Interviewer: What is the target, and where does the binder sit?

Designer: It is a Gag-pol polyprotein from Sesamum latifolium, possibly just one domain of it. The site is a mostly helical surface, with basic and aromatic residues at one end and a mix of polar and hydrophobic ones at the other.

Interviewer: The target sequence is: MKEVYAIPDRHTRYVATKEFFRTKMTEGTSVQEHGVKMLSLVEKLEDLKAGFNNDTYVNVILQSLPPSFDPFIVNFNMNGLEKSINELINMLVQYEAMIKKPVSSVLVGEVSTSKAKGKSVRR

The starting design, a 68-residue minibinder with two helices joined by a loop, is: QSEARRIYRENRREREKVLAAIDEIPDDDDEGGEDELEFLIRAYEAITKRYARKLRRYRRRRRRRRRQ

Backbone model:
């Protein structure tokens, strides 16, 4: 039974599986960095023959995100999107860039209407 | 829609309870830890399937309302 010893033991698969399910996005990291980490964990599971289907991978990755991603997750699920892990990570990177846009004051229309006042300036 | 966010939050709470239970399994486990992890993963998947069913029902209701 020598070839059986080349297969990772049960404890190793257990530890890797637990790590995958409990990993959360670290504060201060980008979702791209987190995506790379999650992909490495998926690869580890696949190498250990302890992998899951794509739906499980996607759900765990979405669950690992901080609350600021909740609008993305609700929309992703409401539209029934079916994406690979790489496609999902690309979408998350674009979403993160969108929510990190500087708050522009260009709509500071606090004076967008010159109303009130000298409306009759041409007289 | 607020209903869509409510459905999500309820399901997220259930899944977070499962993840918290996974986190509490000792790292130096025996067969009990492996069996518990398998059970919790099945629970996680069941909760996720229930969420998908609720969303499908919600999407059908929205389509019917839109046609009114």
């Amino acid at each position: 039974m020598k070839e059986v010893y080349a297969i990772p033991d049960r404890h190793t698969r257990y530890v890797a599986t637990k790590e995958f399910f409990r990993t959360k996005m670290t504060e201060g990291t980008s979702v791209q960095e987190h995506g790379v980490k999650m992909l490495s964990l998926v690869e580890k599971l696949e190498d250990l023959k302890a992998g899951f289907n794509n739906d499980t991978y996607v759900n765990v990755i979405l669950q690992s995100l901080p609350p600021s991603f909740d609008p993305f997750i609700v929309n992703f699920n409401m539209n029934g999107l079916e994406k690979s892990i790489n496609e999902l990570i690309n979408m998350l990177v674009q979403y993160e860039a969108m929510i990190k846009k500087p708050v522009s004051s260009v709509l500071v229309g606090e004076v967008s209407t010159s109303k009130a006042k000298g409306k009759s300036v041409r007289r | 829609q607020s209903e869509a966010r409510r459905i999500y939050r309820e399901n997220r709470r259930e899944r977070e309870k499962v993840l918290a239970a996974i986190d509490e399994i000792p790292d130096d486990d025996d067969e009990g830890g492996e069996d518990e992890l398998e059970f919790l993963i099945r629970a996680y998947e069941a909760i996720t399937k229930r969420y998908a069913r609720k969303l499908r029902r919600y999407r059908r209701r929205r389509r019917r309302r839109r046609r009114q």

How should we read the outcomes?

Designer: All the structures and effects are computed predictions of the interface, and none is measured. Each design is compared with the reference, the best design so far.

Interviewer: Take the replacement R5W, in the binder's first helix, where the arginine has no steady contact with the target.

Designer: Predicted binding is stronger, and this becomes the reference. The tryptophan lies against the target's D70, P71 and V74. Its broad ring probably covers a partly hydrophobic patch that the arginine leaves open.

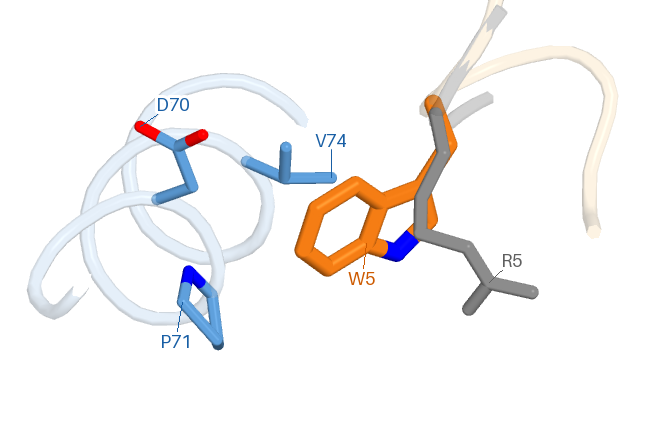
R5W beside D70, P71 and V74, with the old side chain gray, the new one orange and target residues blue. Here and below, any dashes link polar atoms that lie close in one sampled model; the text counts only contacts that most of the models share.

Interviewer: In the same helix, E16 forms a salt bridge with the target's K24 and a hydrogen bond with its Q63. What does E16D do?

Designer: Predicted binding is about the same, so the reference stays. The shorter aspartate loses both bonds and only grazes Q63, which suggests these bonds contribute little overall.

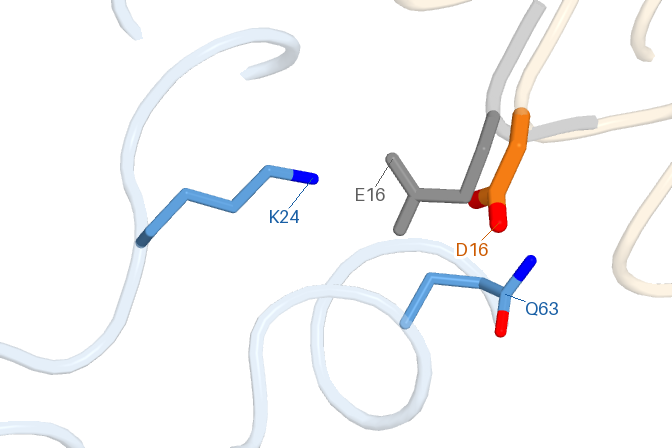
E16D with the target's K24 and Q63.

Interviewer: And A4L? That alanine, near the binder's N-terminus, touches the target's M78.

Designer: It leaves predicted binding essentially unchanged and is not kept. Leucine meets the target's V74 instead, while binder R59 loses its hydrogen bond to the target's N77 backbone. The extra bulk seems to trade contacts without a net gain.

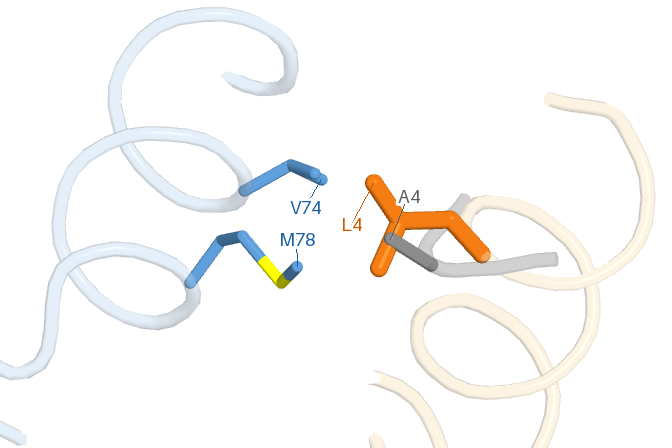
A4L with the target's V74 and M78.

Interviewer: R59, in the second helix, hydrogen-bonds to the backbone of the target's N77 and M78 and lies along M78, N79 and G80. What about R59F?

Designer: Predicted binding is weaker. Phenylalanine retains only the M78 contact. Its ring cannot donate hydrogen bonds to the backbone, which may account for the drop in this setting.

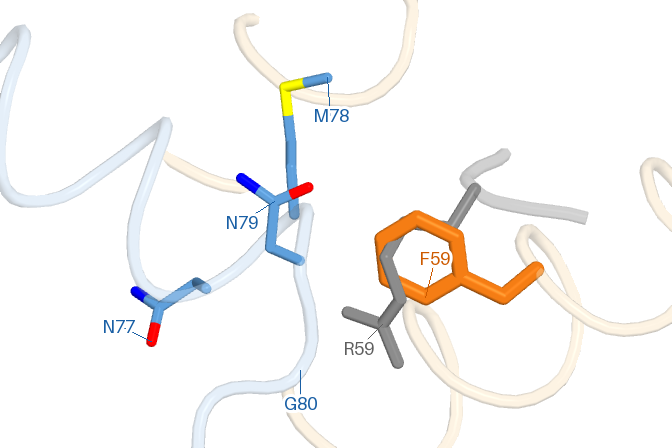
R59F with the target's N77, M78, N79 and G80.

Interviewer: Consider Y8M/R9H/R59T. In the first helix, Y8 hydrogen-bonds to the target's D70 and rests against D70, I73 and V74, while R9 has no steady partner. R59 holds the target's N77 to G80 stretch.

Designer: This design has weaker predicted binding. Methionine preserves the packing but not the hydrogen bond, histidine brushes D70, and threonine makes no lasting contact. The lost polar bonds are plausible causes, though the replacements cannot be judged separately.

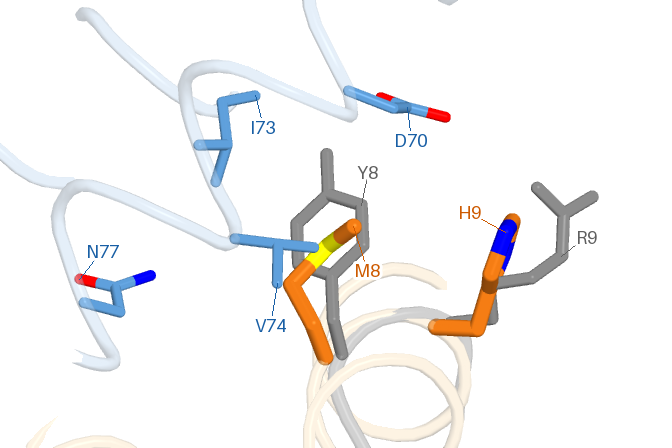
Y8M and R9H with the target's D70, I73, V74 and N77.

Interviewer: What happens with R12P/D28S/D30E? R12, in the first helix, forms a salt bridge with the target's D70, and neither loop aspartate has a steady contact.

Designer: Predicted binding is far weaker. Proline gives up the salt bridge and just skims the target's Q63. Serine stays unengaged, although glutamate gains a hydrogen bond to the target's H11. Proline tends to disrupt helices, so it is the likeliest cause, but it is not tested alone.

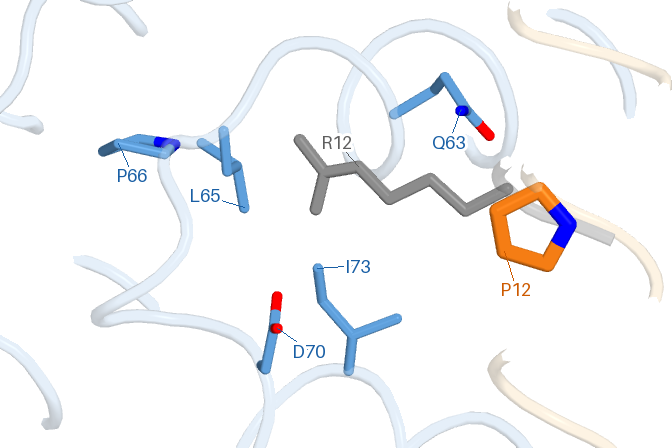
R12P with the target's Q63, L65, P66, D70 and I73.

Interviewer: How does R59Y fare, replacing the arginine that bonds to the target's N77 and M78 backbone?

Designer: Predicted binding comes out weaker, so arginine stays. Tyrosine touches only M78, and binder E16 also loses its salt bridge with the target's K24. The hydroxyl apparently cannot stand in for arginine's flexible hydrogen-bonding tip.

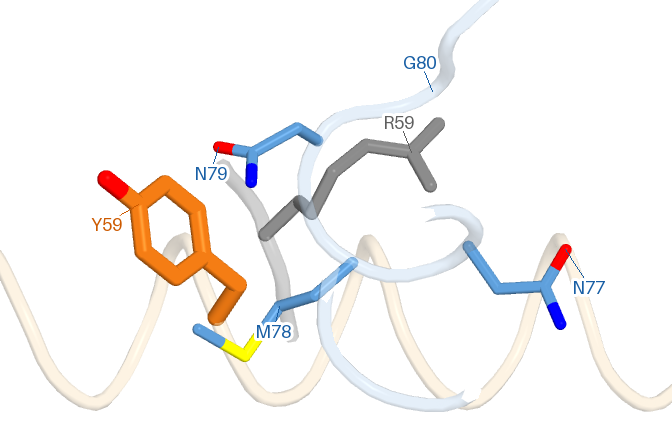
R59Y with the target's N77, M78, N79 and G80.

Interviewer: Take I22Q/E31D/E34Q. I22, in the first helix, leans on the target's F21. E31, in the loop, grazes its R10. E34, in the second helix, sits against its R10 and Y14 and forms a salt bridge with R10.

Designer: The result is much weaker predicted binding. Q22 only skims the target's K18, F21 and R22, and D31 has no steady partner. Q34 keeps the packing, but a neutral hydrogen bond replaces the salt bridge. Losing a hydrophobic contact and a charge pair together probably explains it.

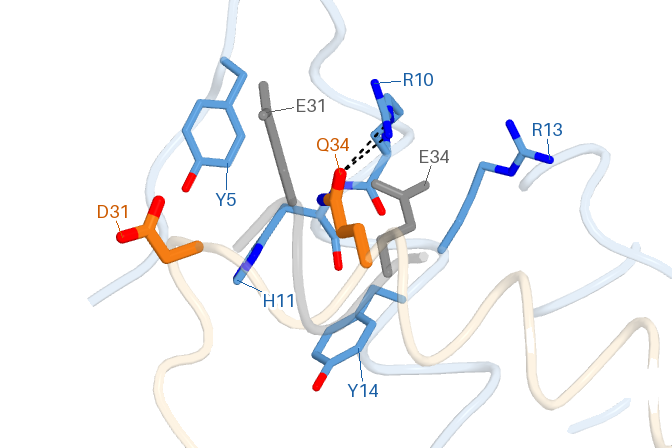
E34Q and E31D with the target's Y5, R10, H11, R13 and Y14.

Interviewer: And Y8I/E31Q/L37Y? Y8 bonds to the target's D70 and covers I73 and V74, E31 grazes its R10, and L37, in the second helix, nestles against its Y14, T17 and K18.

Designer: Predicted binding is far weaker. Isoleucine touches the target's V74 and N77 but loses D70 and I73. Glutamine has no steady contact, and tyrosine keeps Y14 and T17 without K18. The missing D70 bond or an awkward fit of the larger ring could each contribute.

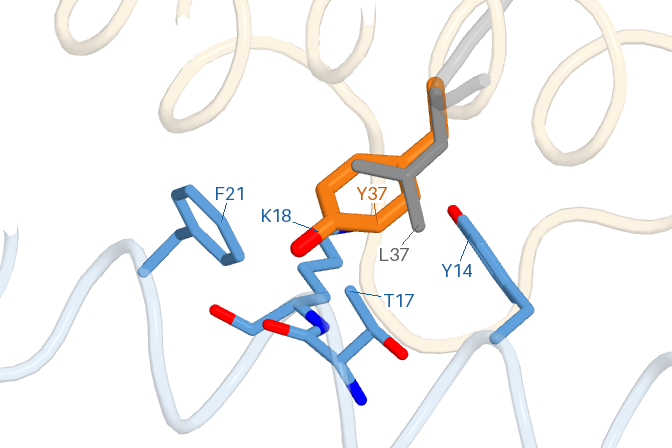
L37Y with the target's Y14, T17, K18 and F21.

Interviewer: D23, at the end of the first helix, forms a salt bridge with the target's R22. What does D23S do?

Designer: Predicted binding hardly changes, and the reference stands. Serine makes only glancing contact with R22, so the bridge looks dispensable, perhaps because water competes for such surface charges.

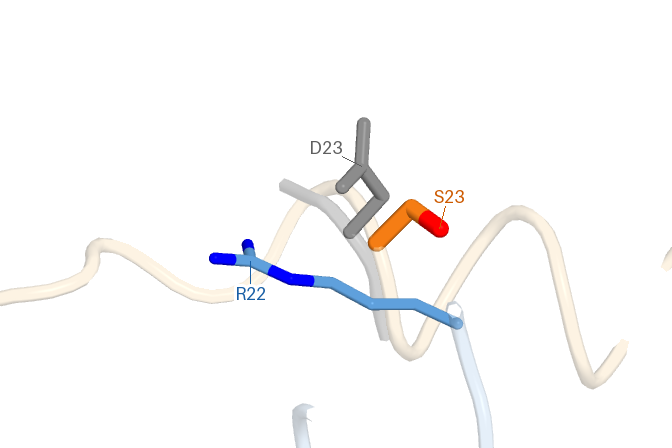
D23S with the target's R22.

Interviewer: What about Y8H, replacing the tyrosine that bonds to the target's D70 and lies over I73 and V74?

Designer: Predicted binding is stronger, and H8 joins W5 in the reference. Histidine keeps both the hydrogen bond and the packing. Elsewhere, binder L55 gains contact with the target's M78, and binder R62 bonds to that residue's backbone. The smaller ring may let the helices settle better, since the local contacts alone do not explain the gain.

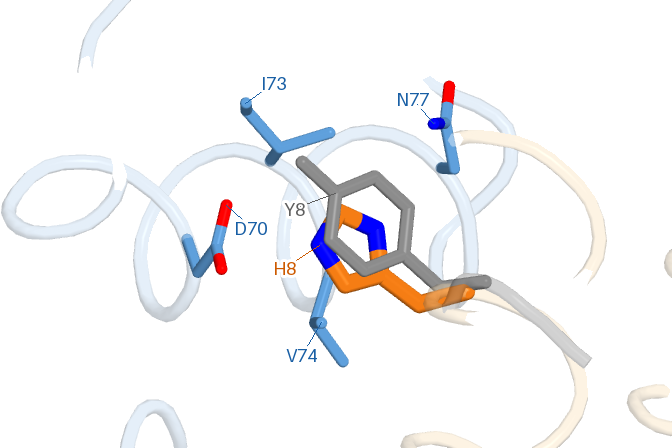
Y8H with the target's D70, I73, V74 and N77.

Interviewer: In this reference, R59 bonds to the target's N77 backbone and lies along M78, N79 and G80. How does R59A fare?

Designer: It gives weaker predicted binding. Alanine scarcely reaches M78. Binder A4 also loses M78, and binder R15 shifts its hydrogen bond from the target's N59 to Q63. This version of the binder seems to rely on the arginine's reach.

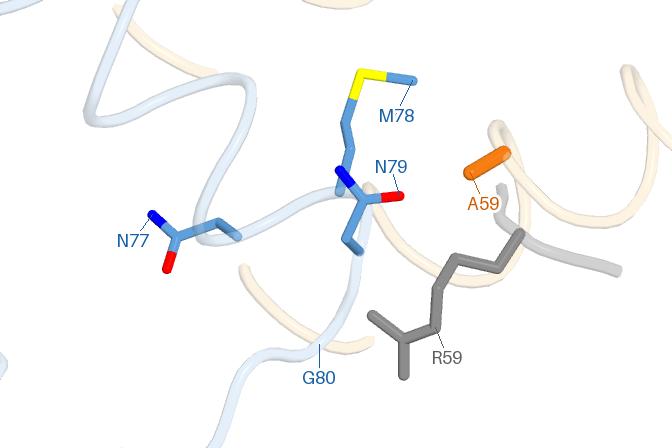
R59A with the target's N77, M78, N79 and G80.

Interviewer: Consider Y44R/Y51A/Y58M, all in the second helix. Y44 lies against the target's F21 and V60 and bonds to its N59 backbone. Y51 brushes its N77 and M78, and Y58 rests on M78.

Designer: Predicted binding becomes much weaker. Arginine still touches F21 and V60, but bonds to the target's F21 backbone and Q63 instead. Alanine and methionine make no steady contacts, and binder R15 loses N59. Removing so much aromatic surface is probably costly, though no single replacement can be blamed.

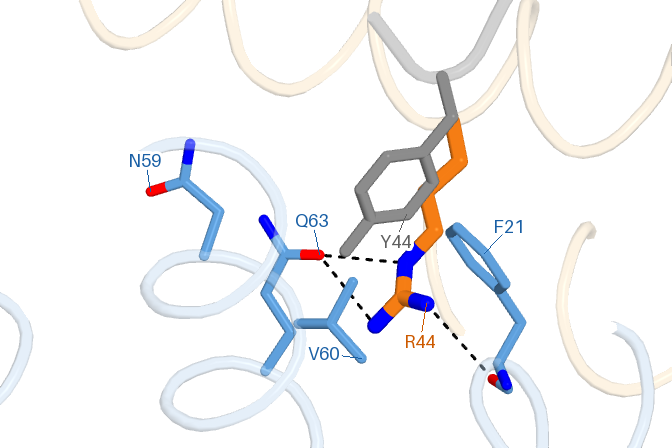
Y44R with the target's F21, N59, V60 and Q63.

Interviewer: And H8N/I22Y/D29Y? H8 bonds to the target's D70 and covers I73 and V74, I22 touches its F21, and D29, in the loop, grazes its Y14.

Designer: This design has far weaker predicted binding. Asparagine keeps only V74, and binder R12 and E16 lose hydrogen bonds to the target's Q63. Y22 still meets F21, while Y29 spreads over the target's R10, H11 and Y14. The added loop contacts may not make up for a loosened first helix.

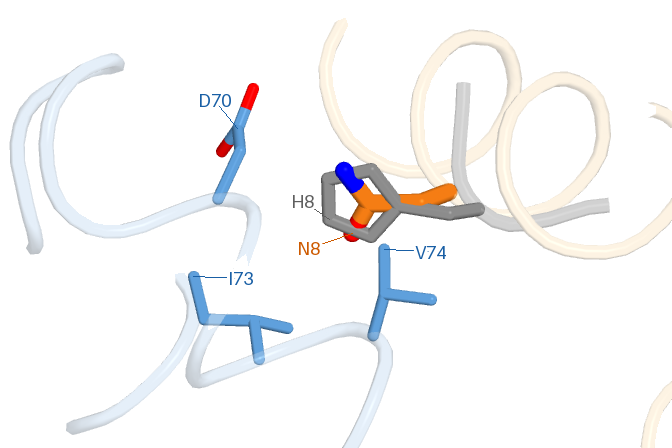
H8N with the target's D70, I73 and V74.

Interviewer: Take R12K/R15N/L37I. R12 pairs with the target's D70 and bonds to the backbone of its Q63 and L65. R15, a helical turn along, bonds to its N59 and touches Q63. L37 meets its Y14 and T17.

Designer: Predicted binding is much weaker. Lysine keeps the salt bridge but loses the side-chain bonds to the target backbone. Asparagine touches only Q63, isoleucine exchanges T17 for the target's K18, and binder E16 loses its bonds. I infer that the arginines offer reach and multiple hydrogen-bond donors as well as charge, although their roles are not isolated.

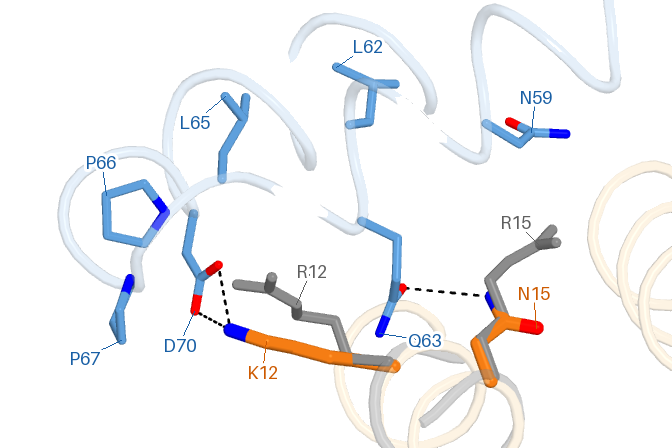
R12K and R15N with the target's N59, L62, Q63, L65, P66, P67 and D70.

Interviewer: What about I25L/D29P/L55F? In the loop, I25 bonds through its backbone to the target's K18, and D29 grazes its Y14. L55, in the second helix, touches its N77 and M78.

Designer: Predicted binding is stronger, and all three enter the reference. Leucine keeps the backbone bond, proline settles against the target's H11 and Y14, and phenylalanine touches N77 but not M78. Binder P26 gains a backbone bond to K18, and binder D30 takes over a salt bridge with the target's R10 from D35. Proline may steady the loop in a useful shape, but the credit belongs to the set.

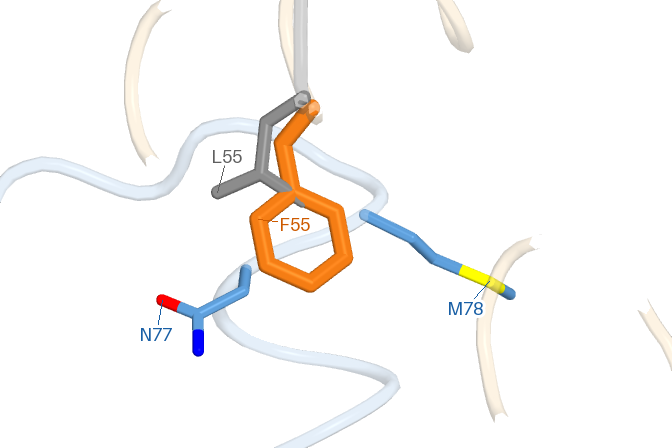
L55F with the target's N77 and M78.

Interviewer: How does D30P/I41S/Y44Q fare? D30 pairs with the target's R10. In the second helix, I41 touches its F21 and F52, while Y44 covers F21 and V60 and bonds to its N59 backbone.

Designer: Predicted binding is weaker. Proline loses the salt bridge, serine still touches both phenylalanines, and glutamine retains only F21. Binder R12, R15 and E16 each lose hydrogen bonding too. Smaller polar side chains probably cover this hydrophobic patch less well, and the lost charge may add to the cost.

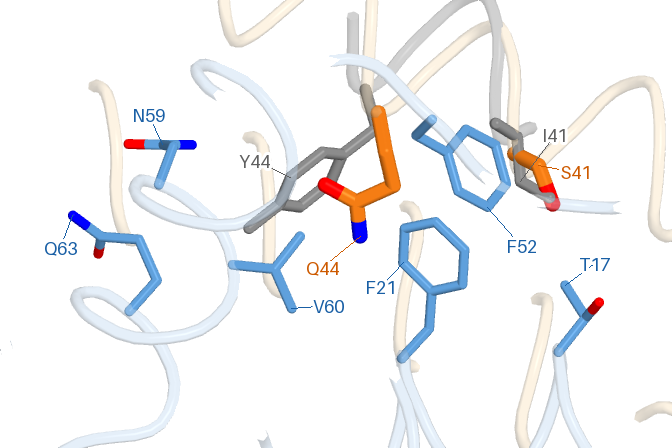
I41S and Y44Q with the target's T17, F21, F52, N59, V60 and Q63.

Interviewer: L19, in the first helix, rests against the target's F21. What does L19I do?

Designer: Predicted binding stays about level, and leucine remains. Isoleucine lightly touches the target's F21, R22, K24 and Q63, while binder I22 gains contact with the target's K18. Those adjustments may offset the looser fit at F21.

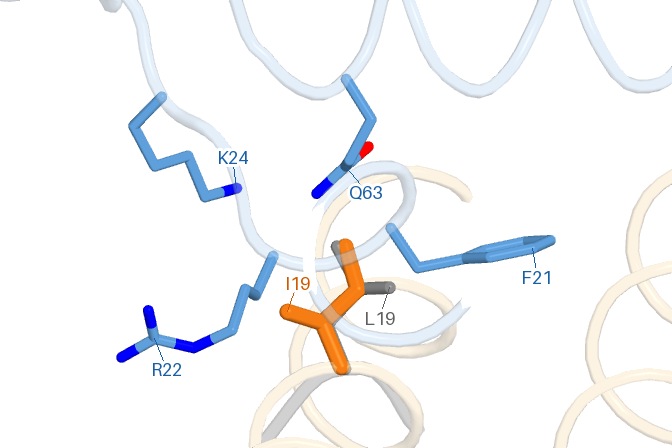
L19I with the target's F21, R22, K24 and Q63.

Interviewer: And R59A in the current reference, where the arginine still bonds to the target's N77 backbone and lies along M78, N79 and G80?

Designer: This time predicted binding is about the same, and the reference stays. Alanine again scarcely reaches M78, and binder R62 loses a hydrogen bond to the target's N79. The newer loop residues and F55 may make the arginine less necessary, though the contacts do not settle why.

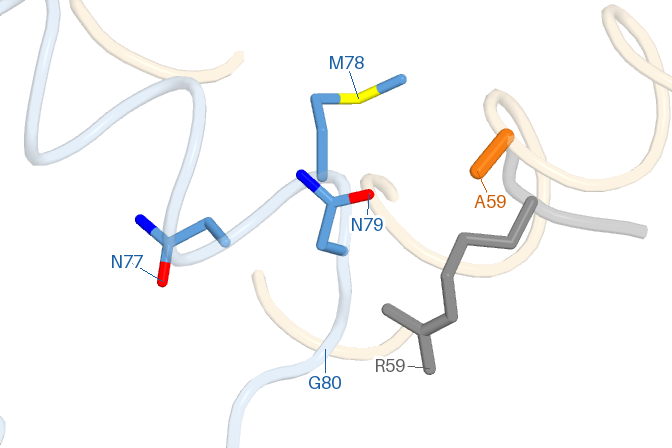
R59A with the target's N77, M78, N79 and G80.

Interviewer: Which design is best overall?

Designer: The one carrying R5W/Y8H/I25L/D29P/L55F. Its predicted binding is far stronger than that of the starting design, and its interface is modelled with confidence.

Its sequence is: QSEAWRIHRENRREREKVLAAIDELPDDPDEGGEDELEFLIRAYEAITKRYARKFRRYRRRRRRRRRQ

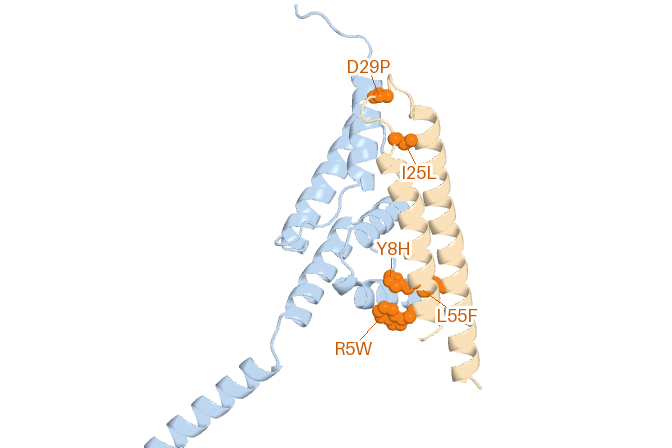
The final complex, with the target pale blue, the binder pale orange and side chains that differ from the start as orange spheres.

Interviewer: What does this target want from a binder?

Designer: The predictions favor a large aromatic at binder position 5 over the target's P71 and V74, and a compact hydrogen-bonding ring at position 8 beside its D70. These have the clearest support, from single replacements.

Designs with combined replacements suggest keeping binder R12 and R15 for the target's D70, Q63 and N59. They also favor hydrophobic side chains at binder positions 22, 37 and 41, with tyrosine at 44, across the target's Y14, T17, F21, F52 and V60. Acidic D30 and E34 on the binder suit the target's R10, and its L25, P29 and F55 are favored as a group. Arginine is the safest choice at binder position 59, though its value depends on context, while positions 4, 16, 19 and 23 tolerate the replacements tried.

The predictions argue against proline within the first helix, aromatics at position 59, giving up position 8's bond to the target's D70, and polar replacements for the hydrophobic residues around the target's F21.